Biochemist: What surface of the target does the binder cover?

Structural biologist: A helical face of an Hpt domain-containing protein from Xylella fastidiosa, with a nonpolar patch bordered by polar and charged side chains. The binder is a nanobody. Every structure and outcome here is a computed view of the interface, with no laboratory measurement behind it.

Biochemist: The target sequence is: MFKGDAAKLVTQLQESVARQQANLLSQAADTLKSSSANVGALALSDAARRIESAAHSGDTKLADTMVALLFTEYERVKSAWGLKIAHRSSTE

The starting nanobody, numbered sequentially rather than by an antibody scheme, is: QVQLQESGGGLVQAGGSLRLSCAASGNIFSEYLMGWYRQAPGKEREFVAAITRGGNAPYADSVKGRFTISRDNAKNTVYLQMNSLKPEDTAVYYCASGTNDYWGQGTQVTVSS

Structure prediction before any mutation:
């Protein structure tokens, strides 16, 4: 499921940035880019693409900035899932 | 094992300010991201702000320009400065890790009109 896979990938992105593991960061970002695009989460996919580019540069500060931006998009996607499911269950 | 404790909540008039603190026990600052979430009555918990170990701080659109998150790694503490408060900001505020594996018990913020 995309939701569970995305959570694992976002965790991997955070750990890879923290540990300065550029190859793992690039791999997780590439996977998240493709899986997000497949489900129409295009802003999240673009954020993942930017992380992949930052990983290739080796710039730790740029990577930190891009992961922070991705986290914002991921939180928006997560909120949209929770809001729609919970509202339908409790109000209908 | 990590434990989080929020403080600084209370009753404030619209336009006022509050500063929330999140004290962590254990090695919370091995966590790359720390953040604040809030839950108003009858609504889902929503993201407010986060801060990376490097100091980058994404915000929810509804709080940009009014709220500021910061962290003091030496004190193992995360702060949320809330300015220009509105009644819509009324909620229980929670501190959490970016993985959402660790959560505080929450602190109530009430903004009266």
């Amino acid at each position: 499921m995309f939701k569970g896979d995305a959570a694992k990938l976002v965790t991997q992105l955070q750990e890879s940035v923290a540990r300065q593991q550029a190859n793992l960061l690039s791999q997780a970002a590439d996977t998240l880019k493709s899986s997000s695009a497949n489900v129409g989460a295009l802003a999240l996919s673009d954020a993942a693409r930017r992380i992949e580019s930052a990983a290739h540069s080796g710039d730790t500060k740029l990577a930190d900035t891009m992961v922070a931006l991705l986290f914002t998009e991921y939180e928006r996607v997560k909120s949209a899932w929770g809001l729609k499911i919970a509202h339908r269950s409790s109000t209908e | 094992q990590v434990q989080l404790q929020e403080s600084g909540g209370g009753l404030v008039q619209a336009g006022g300010s509050l500063r929330l603190s999140c004290a962590a026990s254990g090695n919370i600052f091995s966590e790359y991201l720390m953040g604040w979430y809030r839950q108003a009555p009858g609504k889902e918990r929503e993201f407010v702000a986060a801060i990376t170990r490097g100091g980058n701080a994404p915000y929810a659109d509804s709080v940009k320009g009014r709220f500021t998150i910061s962290r003091d790694n030496a004190k193992n503490t995360v702060y949320l400065q809330m300015n220009s408060l509105k009644p819509e900001d009324t909620a229980v505020y929670y501190c959490a890790s970016g993985t959402n594996d660790y959560w505080g018990q929450g602190t109530q913020v009430t903004v009266s009109s």

Each change I ask about is in the nanobody, and each design is compared with the parent sequence, the best so far. What does Asn100 to Gly in CDR3 do?

Structural biologist: Affinity is expected to stay about the same. Asn100 only grazes the target's Lys78, and glycine makes no lasting contact, so little seems to be at stake. The change is not kept.

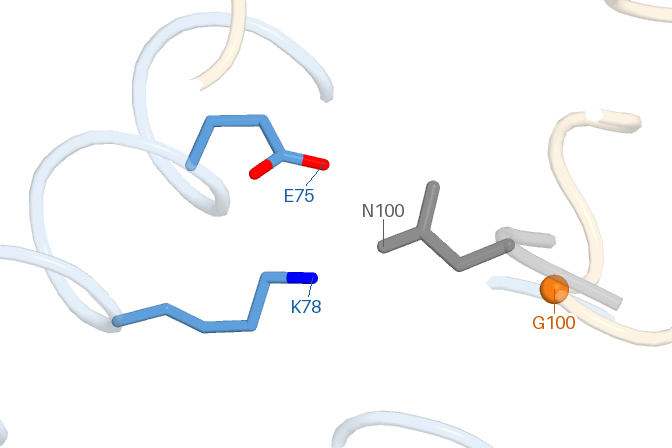
Asn100 to Gly near the target's Glu75 and Lys78, with the old side chain gray, the new one orange and target residues blue. Each close-up shows one of several predicted models, with close polar atoms joined by dashes; the text follows the consensus of the predictions, so the two can differ.

Biochemist: And Pro58 to Asp in CDR2?

Structural biologist: That is expected to reduce affinity sharply. Pro58 rests against the target's Ala68 and Thr72, whereas the aspartate design has no reliable placement. A charge is probably costly beside these small, neutral residues.

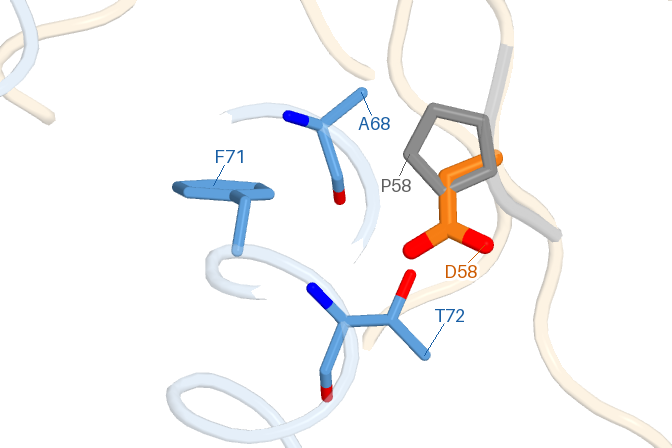
Pro58 to Asp, overlaid on the earlier pose, with the target's Ala68, Phe71 and Thr72.

Biochemist: What about Tyr32 to Trp in CDR1 with Thr52 to Tyr in CDR2?

Structural biologist: A large reduction in affinity is expected. Tyr32 lies against the target's Gln14, Val17, Ala18, Asp64 and Val67, Thr52 against Asp64 and Ala68, and both hydrogen-bond to Asp64. With the larger rings, no convincing pose emerges. Crowding is plausible, but either change could be responsible.

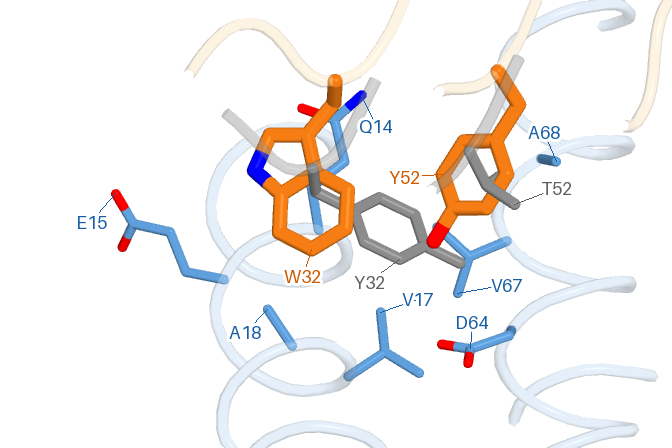
Tyr32 to Trp and Thr52 to Tyr, with target residues including Gln14, Val17, Asp64 and Ala68.

Biochemist: How does Arg53 to Asn in CDR2 fare with Asn100 to Phe?

Structural biologist: The pair is expected to reduce affinity. Arg53 has no steady partner, and Asn53 merely brushes the target's Ala18 and Asp64, as Phe100 does Glu75 and Lys78. Meanwhile the nanobody's framework Asp61 loses its salt bridge to the target's Arg76, which may outweigh such faint contacts.

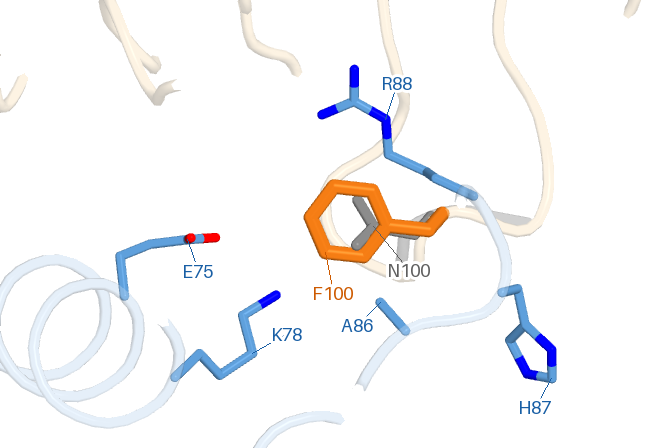
Asn100 to Phe, with target residues including Glu75 and Lys78.

Biochemist: What happens with Leu33 to Gln in CDR1?

Structural biologist: Expected affinity falls steeply. Leu33 nestles against the target's Gln14 and Phe71, and glutamine leaves the pose uncertain. A polar amide is likely a poor substitute for hydrocarbon beside that ring.

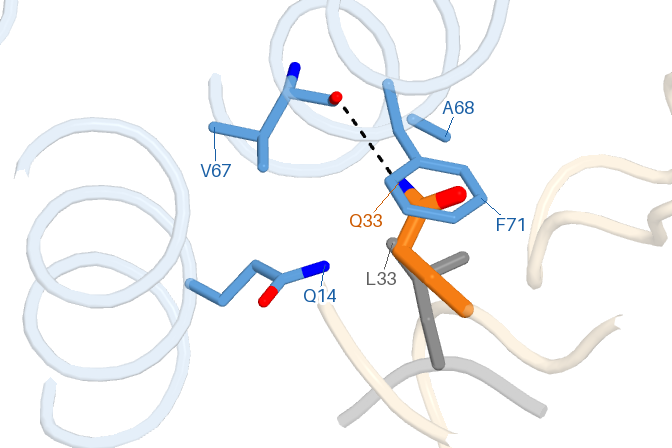
Leu33 to Gln, with the target's Gln14, Val67, Ala68 and Phe71.

Biochemist: And Gly98 to Leu with Thr99 to Pro, both in CDR3?

Structural biologist: Together they are expected to reduce affinity. The original residues scarcely reach the target. Leu98 meets its Phe71 and forms a backbone hydrogen bond to Gln14, while Pro99 leans on Thr11. However, the nanobody shifts and its Tyr32 loses the target's Val67, so the new contacts may come at the expense of the overall fit.

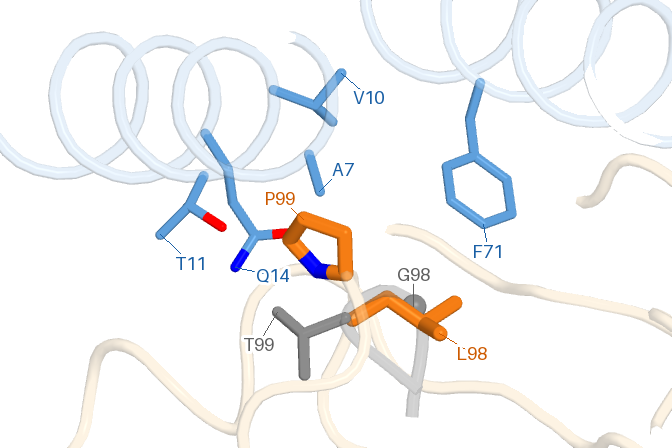
Gly98 to Leu and Thr99 to Pro, with target residues including Thr11, Gln14 and Phe71.

Biochemist: What about Leu33 to Tyr with Asn56 to Gln in CDR2?

Structural biologist: This design is expected to reduce affinity greatly. It has no dependable pose to replace Leu33's packing or Asn56's hydrogen bonds to the target's Asp64 and Thr65. Both new side chains may be too long, though their effects cannot be separated.

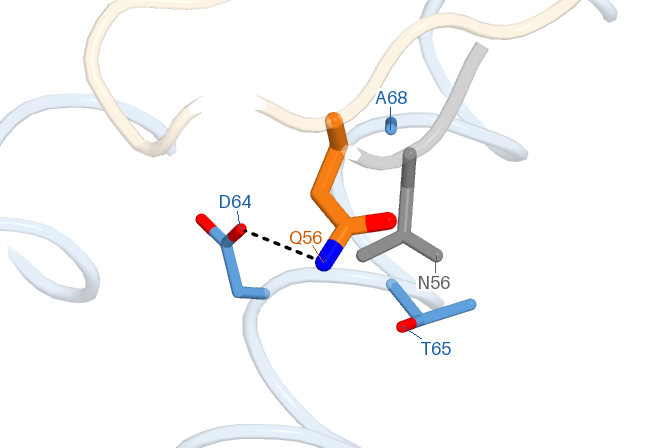
Asn56 to Gln, with the target's Asp64, Thr65 and Ala68.

Biochemist: And Thr52 to Lys?

Structural biologist: Expect a large reduction in affinity. Lysine could in principle pair with the target's Asp64, yet the complex cannot be placed reliably. The site probably suits threonine's short reach and hydroxyl better than a long, charged chain.

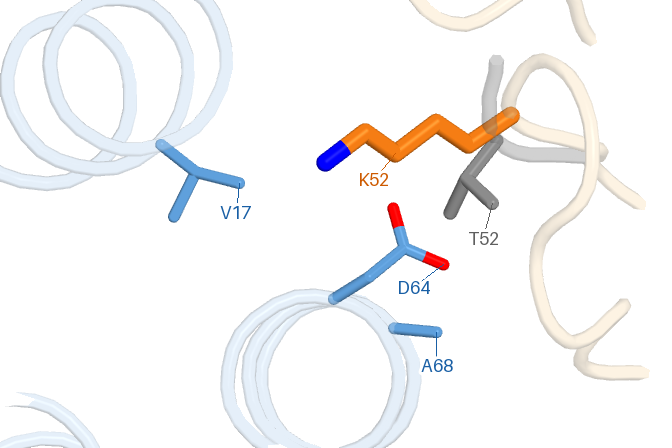
Thr52 to Lys, overlaid on the earlier pose, with the target's Val17, Asp64 and Ala68.

Biochemist: What does Tyr32 to Glu do?

Structural biologist: It is expected to reduce affinity severely, and the pose becomes doubtful. Glutamate removes the ring covering the target's Val17, Ala18 and Val67, and would presumably repel Asp64, tyrosine's hydrogen-bond partner.

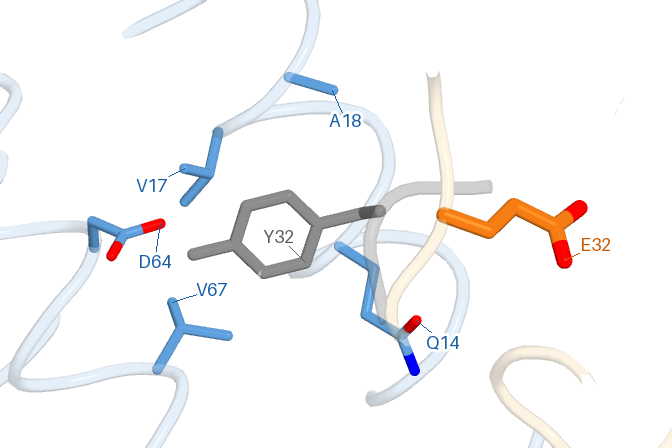
Tyr32 to Glu, overlaid on the earlier pose, with the target's Gln14, Val17, Ala18, Asp64 and Val67.

Biochemist: And Asn56 to Asp?

Structural biologist: Affinity is expected to drop, again without a trustworthy pose. Aspartate has asparagine's shape, but swaps a hydrogen-bond donor for a negative charge, probably unwelcome beside the target's Asp64. The starting nanobody remains the parent sequence.

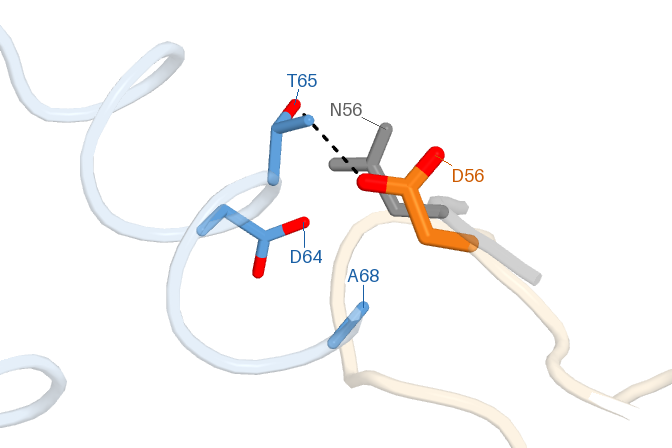
Asn56 to Asp, with the target's Asp64, Thr65 and Ala68.

Biochemist: What about Pro58 to Gly?

Structural biologist: That is expected to enhance affinity greatly. Glycine only skims the target's Ala68 and Thr72, but the nanobody's framework Phe47 now reaches Thr72, and its Asn56 settles against Asp64. Removing the ring may let these neighbors approach, without the charge aspartate brings. This design becomes the parent sequence.

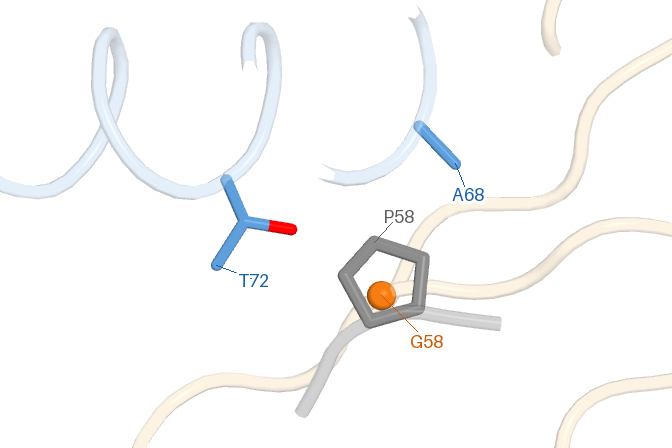
Pro58 to Gly, with the target's Ala68 and Thr72.

Biochemist: How does Asn56 to His fare with Gly98 to Leu?

Structural biologist: They are expected to enhance affinity, and both are carried forward. His56 keeps the hydrogen bond to the target's Asp64 and packing against Thr65, though not the bond to Thr65 or packing against Asp64. Leu98 again engages Phe71 and, through a backbone hydrogen bond, Gln14. The nanobody's Ala50 leaves Phe71, and its Thr52 trades packing against Asp64 and Ala68 for Val67. Covering Phe71 with leucine may help, but neither change can be credited alone.

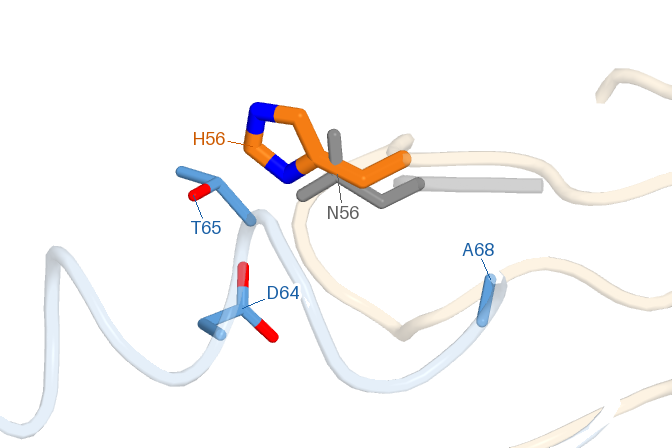
Asn56 to His, with the target's Asp64, Thr65 and Ala68.

Biochemist: And Thr99 to Lys?

Structural biologist: Expected affinity is essentially unchanged, so threonine stays. Lysine exchanges a glancing contact with the target's Gln14 for a salt bridge to Glu15. Such pairs often add little when exposed to water, which may apply here.

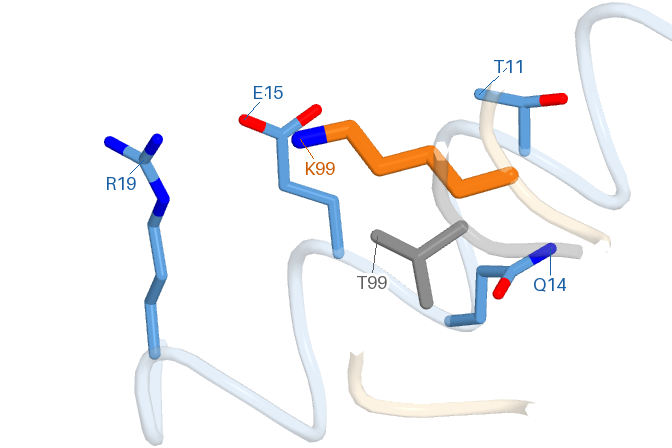
Thr99 to Lys, with the target's Thr11, Gln14, Glu15 and Arg19.

Biochemist: What does Asn100 to Gly do in the current parent sequence?

Structural biologist: Here it is expected to enhance affinity, and it is kept. Neither residue holds onto the target, but Phe29 in CDR1 now lies against the target's Ala18 and Arg19, although the nanobody's Lys64 comes near the like-charged target Arg76. The effect looks indirect, perhaps through loop flexibility, and depends on the surrounding sequence.

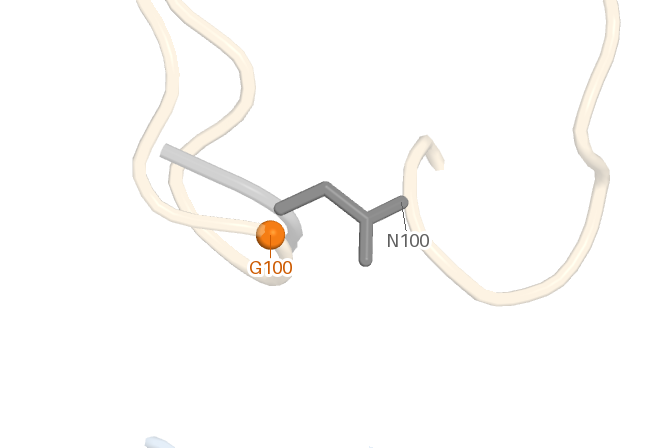
Asn100 to Gly, with no target residue close enough to draw.

Biochemist: What about Phe29 to Val?

Structural biologist: A steep fall in affinity is expected. Valine loses the contact with the target's Ala18 and Arg19, and the nanobody's Thr99 loses a backbone hydrogen bond that it makes to Gln14 in the parent sequence. Valine may simply be too short.

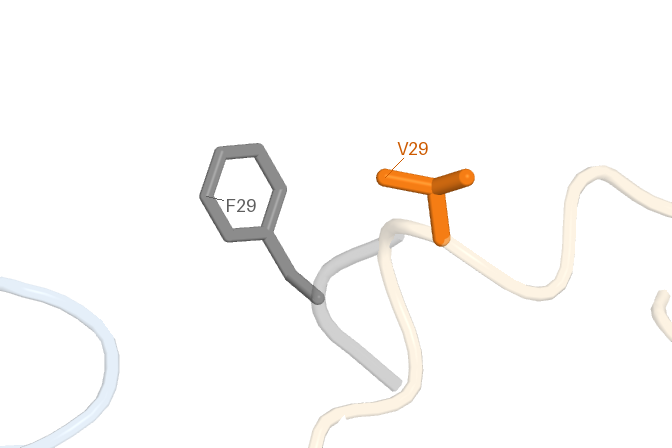
Phe29 to Val, with the old binder overlaid on the new pose and no target residue close enough to draw.

Biochemist: And Phe29 to Ile?

Structural biologist: It too is expected to reduce affinity greatly. Isoleucine finds no steady partner, and Thr99 loses both its hydrogen bonding and its packing with the target's Gln14. Being nonpolar seems insufficient, so the ring's reach or flatness probably matters.

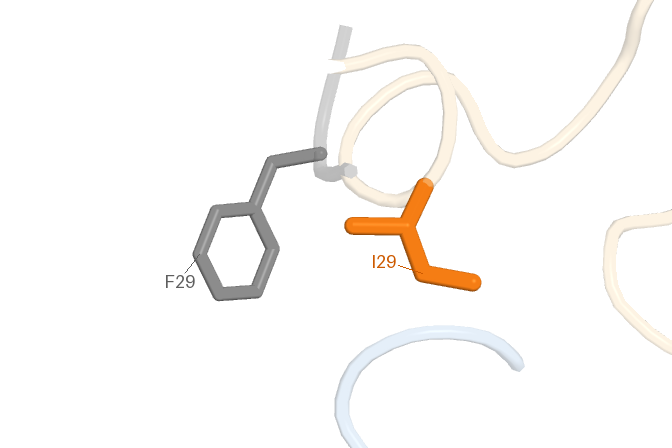
Phe29 to Ile, with the old binder overlaid on the new pose and no target residue close enough to draw.

Biochemist: Which design is best overall?

Structural biologist: The one combining Asn56 to His, Pro58 to Gly, Gly98 to Leu and Asn100 to Gly. Its interface is confidently modelled, and it is expected to enhance affinity greatly over the start. Its sequence is: QVQLQESGGGLVQAGGSLRLSCAASGNIFSEYLMGWYRQAPGKEREFVAAITRGGHAGYADSVKGRFTISRDNAKNTVYLQMNSLKPEDTAVYYCASLTGDYWGQGTQVTVSS

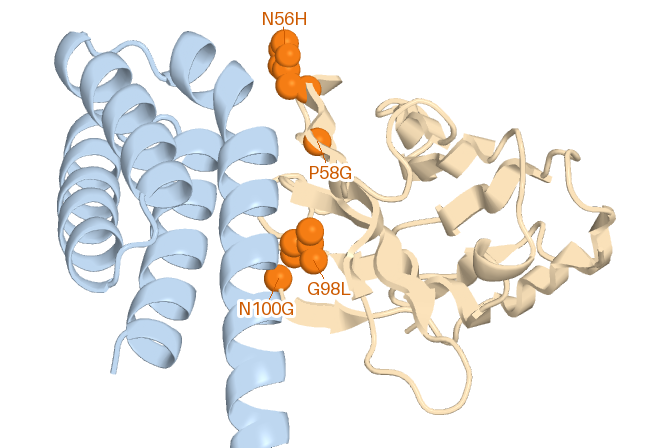
The whole final complex, with the target pale blue, the nanobody pale orange and side chains that differ from the start as orange spheres.

Biochemist: What does this target want from a binder?

Structural biologist: The predictions favor aromatic rings in CDR1, with Phe29 against the target's Ala18 and Arg19, and Tyr32 covering Val17 and Val67 while hydrogen-bonding to Asp64. The target's Phe71 takes nonpolar partners in the nanobody's Leu33, Phe47 and Leu98. Around its Asp64 and Thr65, the nanobody's short, polar Thr52 and its His56 fit well. The nanobody's Tyr37, Asp61 and Thr99 supply polar links to the target's Glu75, Arg76 and Gln14, respectively.

On the nanobody, they also favor glycine at 58 and, alongside the other retained changes, at 100. They argue against acids at 32, 56 or 58, lysine at 52, glutamine at 33, and valine or isoleucine at 29.